The target is the Activator of Hsp90 ATPase-like protein from Flavobacterium.

Target sequence: MSAKIIHKTVNLKASPERVWQVLLESPYIEEWYAEFGEDLKVETDWSPGSKYRVVDKNGFGMIGKIAENVPMKTLSIEPEGMVKDHKDDFESAEAKQLKGNRETYWLSETAEGTKLDIESACSEEYADMMADMWDKALVIIKKLSEK

Starting minibinder sequence: SAEELFEEAKELFESSNEAFLDYVAELREELAEAEEEGDEETAEELEEALKDINRYVITHVFFGKPEDQ

In silico complex, binder last:
């Protein structure tokens, strides 16, 4: 069974510094993450190898690690499992199926600002829903970045 | 019941992105109304359903779908 790779590209009239801020920092990240789930909060210190937890108010979410962080250029996250009832779950079938996936952001400076590329893995069954959620999140990212 | 609300959301999620999002928005609105009116039983039911729906979405969309049996 093969996963689908969602690739999105958007040109933003904003500096790479502002785009990076919108992608990583509160309250901006919570605003566009809302397109993927209610009340999602990010818990990480952003250093390569550190935990990357995305958890809602009820203790449900995803746990992974920062695979790469080159400020204002590349952020890559490797999911490792789920969070259930505020506890990390690396052993369930749900958790194990996330292994090998990656979510990566690239920023490139352009004459008008920044080009943002995103790649994310999802199952073929849900690729259309995932692509739609990303499109909506990117509208928010653009809005926040460009003012 | 919370289970019935969740199963409805699952069916919509698998068939229509727009219908799913509209349904979830309706449930959130109903929860807000139940909380404002002090209808604790309805609010609990809706909160439980929304929690299960949110977990389902996170599990299947944000970082890929678990391959289950």
């Amino acid at each position: 069974m093969s996963a689908k790779i969602i690739h999105k590209t958007v040109n933003l009239k904003a500096s790479p510094e502002r785009v990076w801020q919108v992608l990583l920092e509160s309250p901006y990240i919570e605003e566009w993450y809302a397109e993927f789930g209610e009340d999602l909060k990010v818990e990480t210190d952003w250093s390569p190898g550190s935990k990357y937890r995305v958890v809602d108010k009820n203790g449900f979410g995803m746990i992974g690690k920062i695979a790469e962080n080159v400020p204002m250029k590349t952020l890559s996250i490797e999911p490792e499992g789920m969070v259930k009832d505020h506890k990390d779950d690396f052993e369930s079938a749900e958790a194990k199926q996330l292994k090998g996936n990656r979510e990566t952001y690239w920023l490139s400076e352009t004459a008008e600002g920044t080009k943002l590329d995103i790649e994310s893995a999802c199952s073929e069954e849900y690729a259309d829903m995932m692509a739609d959620m990303w499109d909506k999140a990117l509208v928010i990212i653009k809005k926040l970045s460009e003012k | 019941s919370a289970e019935e609300l969740f199963e409805e959301a699952k069916e919509l999620f698998e068939s229509s992105n727009e219908a799913f999002l509209d349904y979830v928005a309706e449930l959130r609105e109903e929860l807000a109304e139940a909380e404002e009116e002090g209808d604790e039983e309805t609010a609990e039911e809706l909160e439980e359903a929304l929690k299960d729906i949110n977990r389902y979405v996170i599990t299947h969309v944000f970082f890929g779908k678990p391959e289950d049996q």

All structures and binding effects described here are computed predictions, not measurements.

Q: In the starting binder, N54 on helix 3 hydrogen-bonds to target D56 and the E38 backbone, while loop residues G64 and D68 only graze the target. Judge the N54F+G64R+D68T mutant: does predicted binding drop?

A: Yes, it drops, and the starting design remains the current lead. No reliable bound structure emerges. Phenylalanine cannot make asparagine's side-chain hydrogen bonds, and arginine may crowd the loop, but their effects cannot be separated.

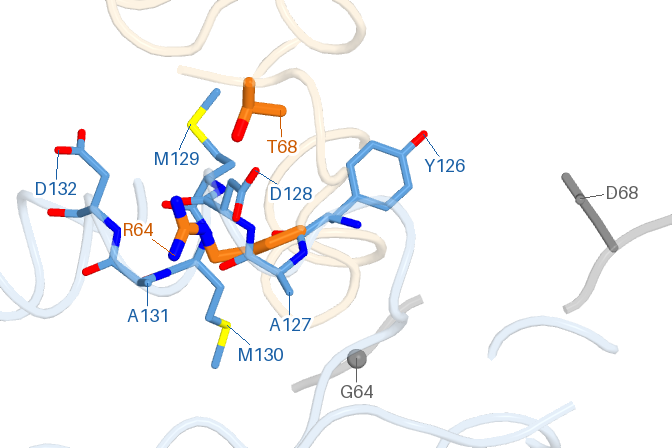
G64R and D68T overlaid on the earlier pose near target Y126, D128 and M129, with old side chains gray, new ones orange and target residues blue. These views use one predicted model apiece and draw its polar contacts as dashes; the text follows the consensus of the predictions, so the two can differ.

Q: Binder R28 forms a salt bridge with target E38, V57 touches target M133, and F62 rests against target Y33, F36 and V54. Is R28H+V57T+F62Y predicted to bind worse than the current lead?

A: Yes, it is worse, and its placement is uncertain. Histidine probably weakens the charge pairing, while threonine and tyrosine bring hydroxyls into greasy surroundings. Any of these could be responsible.

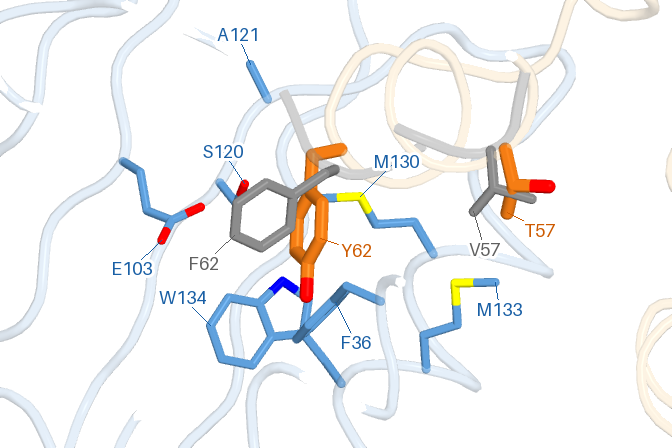
F62Y and V57T overlaid on the earlier pose, with target F36, M130 and M133.

Q: Binder N17 hydrogen-bonds to the target's D128 backbone, R55 lies against target F60, and F63 meets target M62, P79 and E103. Is predicted binding better after N17K+R55K+F63N, or not?

A: Not. It's worse, with no dependable model of the complex. Swapping a large ring for a small amide may cost hydrophobic contact, although the two lysines could also contribute.

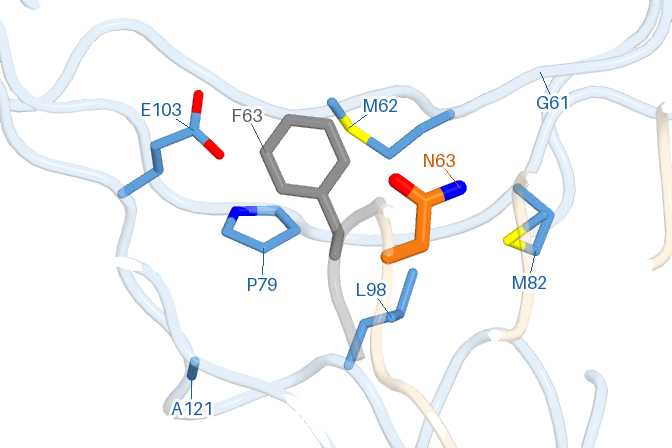
F63N overlaid on the earlier pose, with target M62, P79 and E103.

Q: Binder R28 pairs with target E38, H60 touches target Y126, and K65 brushes target Q97 and S123. Would you expect R28K+H60K+K65H to loosen this binder's hold?

A: No, the predicted hold is about the same, and the current lead stays. Binder K28 keeps the salt bridge, while K60 and H65 hydrogen-bond to target Y126 and Q97, respectively. The binder shifts and its F62 leaves target Y33 and F36, so gains and losses may cancel.

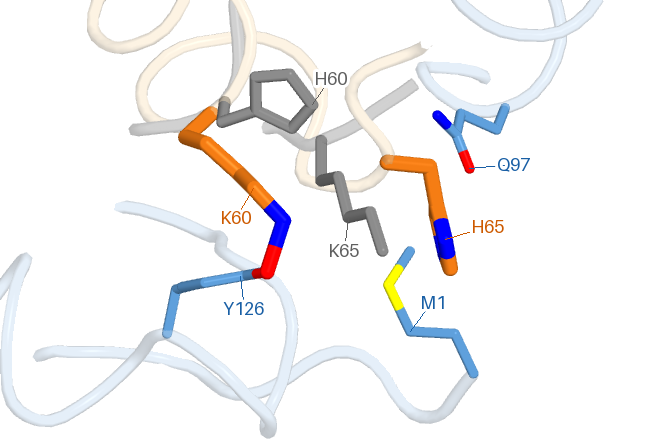
K65H and H60K with target Q97 and Y126, the old binder overlaid on the new pose.

Q: Binder R28, on helix 2, offers its positive charge to target E38. I'd appreciate your insight: does R28F leave the target bound more firmly in the model than the current lead does?

A: No, it is predicted to bind less firmly, and it cannot be placed with confidence. An uncharged ring cannot form a salt bridge with glutamate, which is the likely cost.

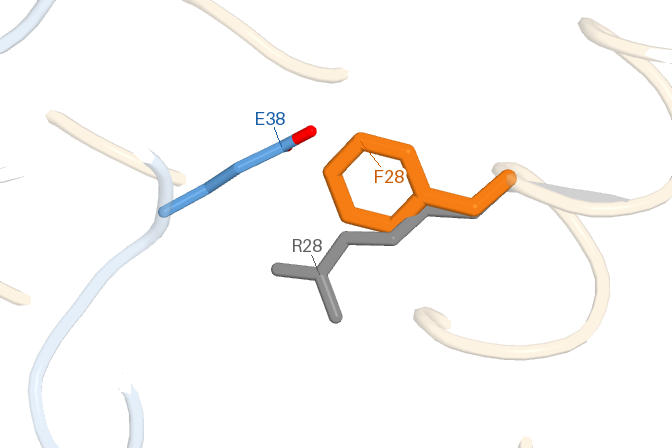
R28F overlaid on the earlier pose, beside target E38.

Q: Binder K51, on helix 3, leans against target N58. Judge the K51G mutant: does predicted binding drop?

A: No, it climbs sharply, and this mutant becomes the current lead. G51 only skims target D56 and N58, but the binder shifts, bringing its L21 against target M129, D132 and M133. Like charges also separate: binder E14 from target E125, and binder R55 from target K84. A hydrogen bond from binder Y56 to target Y126 is lost. Glycine usually destabilizes a helix, but removing the long lysine seems to let the whole binder settle better.

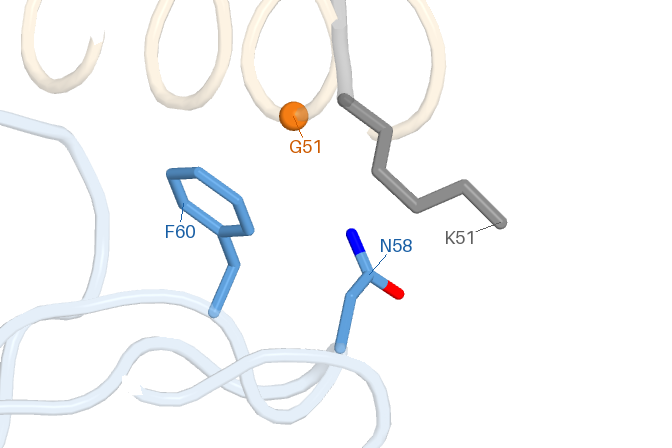
K51G beside target N58 and F60.

Q: In the current lead, which now carries K51G, loop residue K65 touches target E94. Is the K65L mutant predicted to be worse at binding?

A: Yes, it is worse. Leucine reaches target E94, Q97 and L98, but the binder moves and its L21 loses target D132, M133 and K136. Extra contact at the loop apparently fails to repay the loss along helix 2.

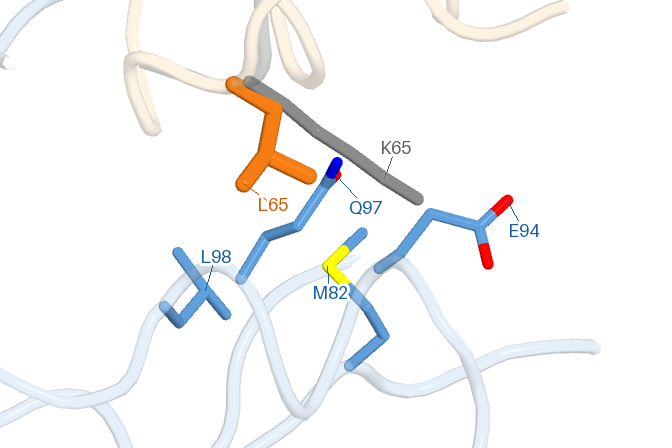
K65L with target E94, Q97 and L98, the old binder overlaid on the new pose.

Q: Binder F20 sits against target M129, T59 grazes target F60, and P66 has no lasting partner. Is predicted binding better after F20V+T59A+P66D, or not?

A: Not. It's far worse. The binder adopts a different pose, in which none of the new residues keeps steady contact with the target. Losing the ring against methionine is a plausible cause, but F20V is not tested alone.

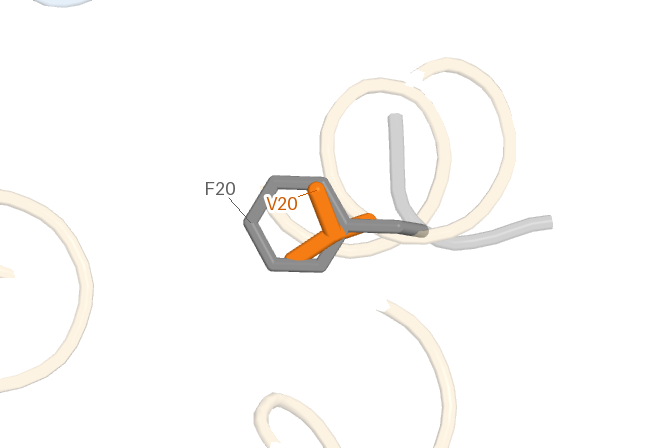
F20V, with the old binder overlaid on the new pose.

Q: Binder F62 now touches target F36 and M130, F63 nestles among target M62, G81, M82, E94 and L98, and K65 meets target E94. Would you expect F62L+F63L+K65L to loosen the hold?

A: Yes, the predicted hold loosens. The leucines all find hydrophobic partners, yet binder L21 loses target D132, and binder R28 loses the salt bridge it makes to target E35 in the current lead. K65L is the natural suspect because it also hurts alone.

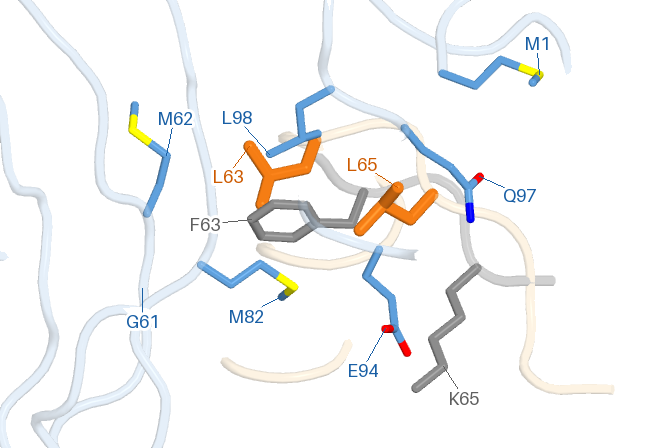
F63L and K65L with target M62, M82, E94, Q97 and L98.

Q: Binder L21 fits against M129, D132, M133 and K136 on a target helix. I'm curious: does L21M leave the target bound more firmly in the model?

A: No, it is predicted to bind far less firmly, and no trustworthy pose is found. Methionine is also hydrophobic, but longer and more flexible, so this site may depend on leucine's compact, branched shape.

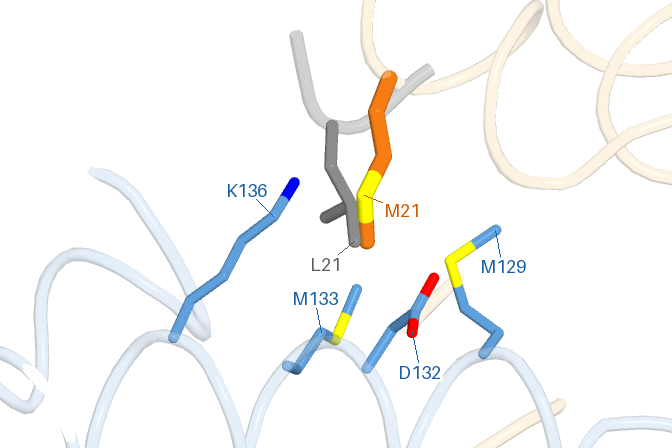
L21M with target M129, D132, M133 and K136.

Q: Binder R55, on helix 3, lies against F60 in a target loop. Judge the R55L mutant: does predicted binding drop?

A: Yes, it drops steeply, leaving no reliable structure to inspect. Arginine can lay its long chain and flat, charged tip across an aromatic ring, and leucine may lack the reach or the charge to replace it.

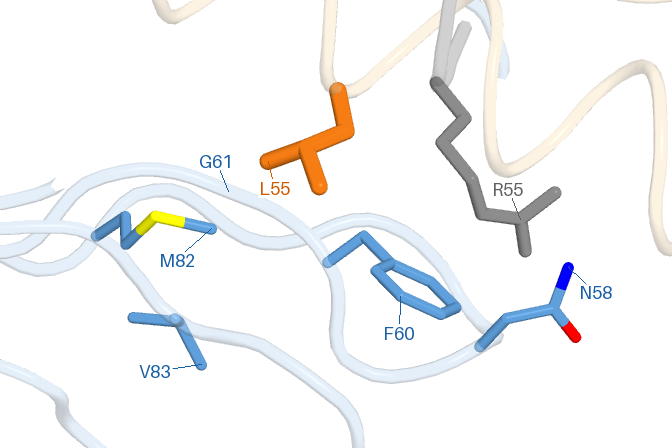
R55L with target N58, F60 and M82.

Q: Binder R28 makes a salt bridge to target E35 and also touches E38. Is R28I predicted to bind worse than the current lead?

A: Yes, it is worse. Isoleucine loses the bridge and hardly reaches target E38. Together with the phenylalanine result, and lysine's tolerance in a combined mutant, this suggests that the acidic patch favors a long, positive side chain.

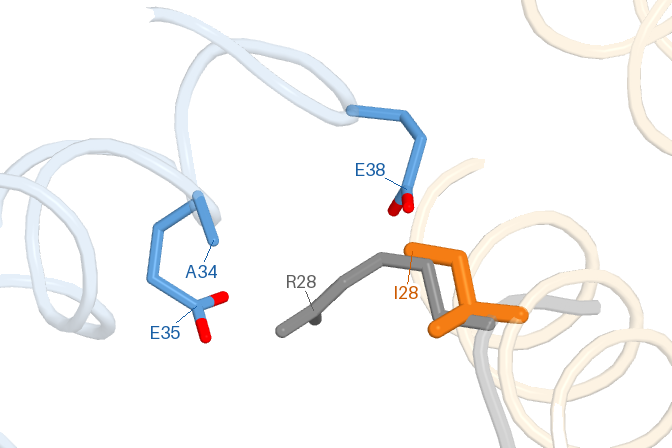
R28I with target A34, E35 and E38.

Q: Binder F63 ends helix 3 among target M62, G81, M82, E94 and L98. Is predicted binding better after F63L, or not?

A: Not better; it is essentially unchanged, so the current lead stays. Leucine gives up target M62 and G81 but keeps the others and gains a backbone hydrogen bond to target Q97. The backbones of binder H60 and V61 also bond to target S123, perhaps compensating for the smaller side chain.

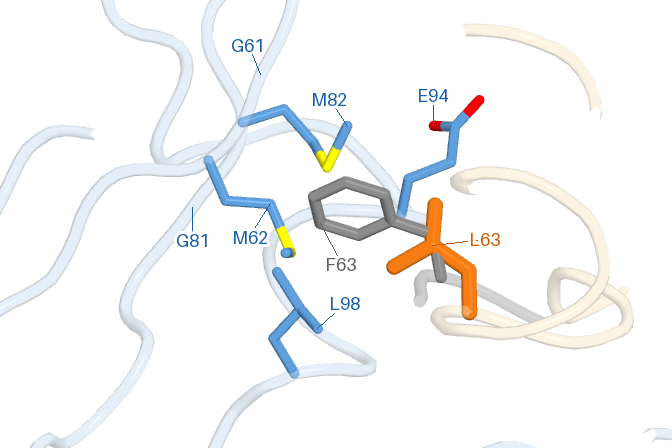
F63L with target M62, M82, E94 and L98.

Q: Binder N54 touches target G37 and hydrogen-bonds to target D56 and the E38 backbone. Would you expect N54Y to loosen the hold?

A: No, the predicted hold is about the same, and the mutation is not kept. Tyrosine bonds to the target's A34 backbone instead and covers its F36, G37 and E38. One set of interactions appears to substitute for the other.

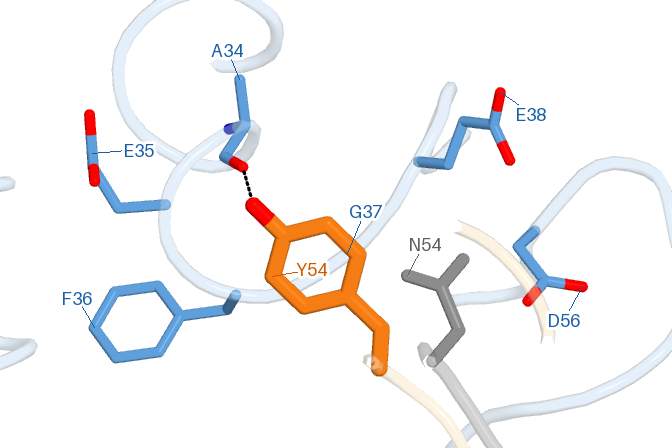
N54Y with target A34, F36, G37, E38 and D56.

Q: Binder F62 contacts target F36 and M130, F63 occupies the patch around target M82 and L98, and E67 has no steady partner. What is your view: does F62L+F63L+E67S hold the target more firmly in the model than the current lead does?

A: Yes, it is predicted to bind more firmly, and all three mutations join K51G in the current lead. L62 makes only glancing contact, while L63 meets target E94, Q97 and L98 and bonds to Q97 through its backbone. Binder E14 gains a hydrogen bond to target Y126, and the binder's H60 backbone gains one to target S123. Smaller side chains may let the helix end sit closer. Since F63L alone is neutral, the gain seems to need F62L, E67S or both.

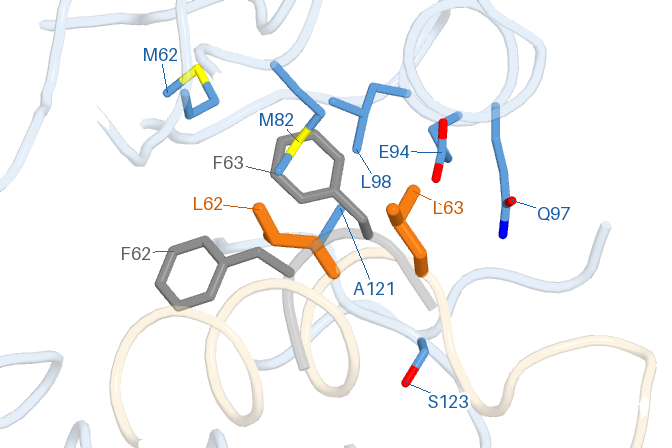
F63L and F62L with target M82, E94, Q97, L98 and S123.

Q: Binder E14 now hydrogen-bonds to target Y126, N54 bonds to target D56 and the E38 backbone, and T59 brushes target F60. Judge the E14L+N54H+T59M mutant: does predicted binding drop?

A: Yes, it drops greatly, and the bound arrangement is uncertain. Disturbing hydrogen bonds on separate helices could explain this, as could methionine's added bulk, but no single mutation can be blamed.

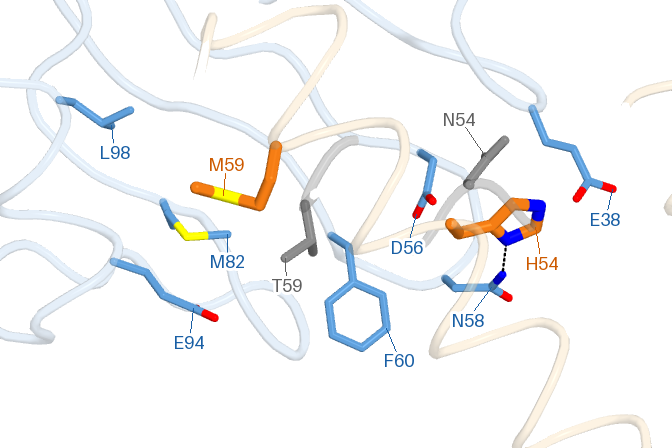
N54H and T59M with target E38, D56, F60 and M82.

Q: Binder F13, on helix 1, rests against target Y126 and M129. Is F13V predicted to bind worse than the current lead?

A: Yes, far worse. Valine keeps target M129 but no longer reaches Y126. Binder E14 also loses that tyrosine, and binder R28 loses its bridge to target E35. The large ring probably steadies contacts beyond its own.

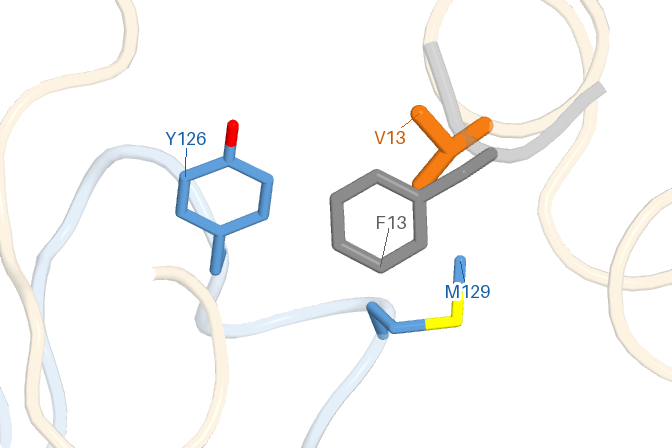
F13V with target Y126 and M129.

The best design overall is K51G+F62L+F63L+E67S. It is predicted to bind far better than the starting design, and its interface is modelled with confidence.

Final sequence: SAEELFEEAKELFESSNEAFLDYVAELREELAEAEEEGDEETAEELEEALGDINRYVITHVLLGKPSDQ

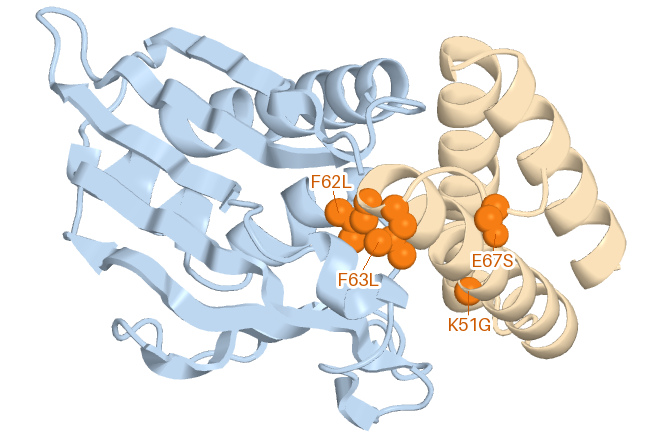
The whole final complex, with the target pale blue, the binder pale orange and the side chains that differ from the start shown as orange spheres.

The predictions favor a closely fitted hydrophobic face against target Y126 and M129. On the binder, that means a large aromatic ring at 13, leucine at 21 and probably phenylalanine at 20, with V57 and V61 covering nearby target M133 and M130. Around that face, they favor a long, positive side chain at binder position 28 for target E35 and E38, and arginine at 55 for target F60. Binder E14 and N54 supply hydrogen bonds, and tyrosine serves about as well at 54.

Along binder helix 3, less bulk can help. Glycine is strongly favored over lysine at 51, and leucines at 62 and 63, accompanied by S67, suit a pose in which the binder's backbone bonds to target S123 and Q97. The changes to avoid in the binder are shrinking F13, replacing L21 even with methionine, exchanging R28 or R55 for a hydrophobic residue, and placing leucine at 65, where added local contact comes with losses elsewhere.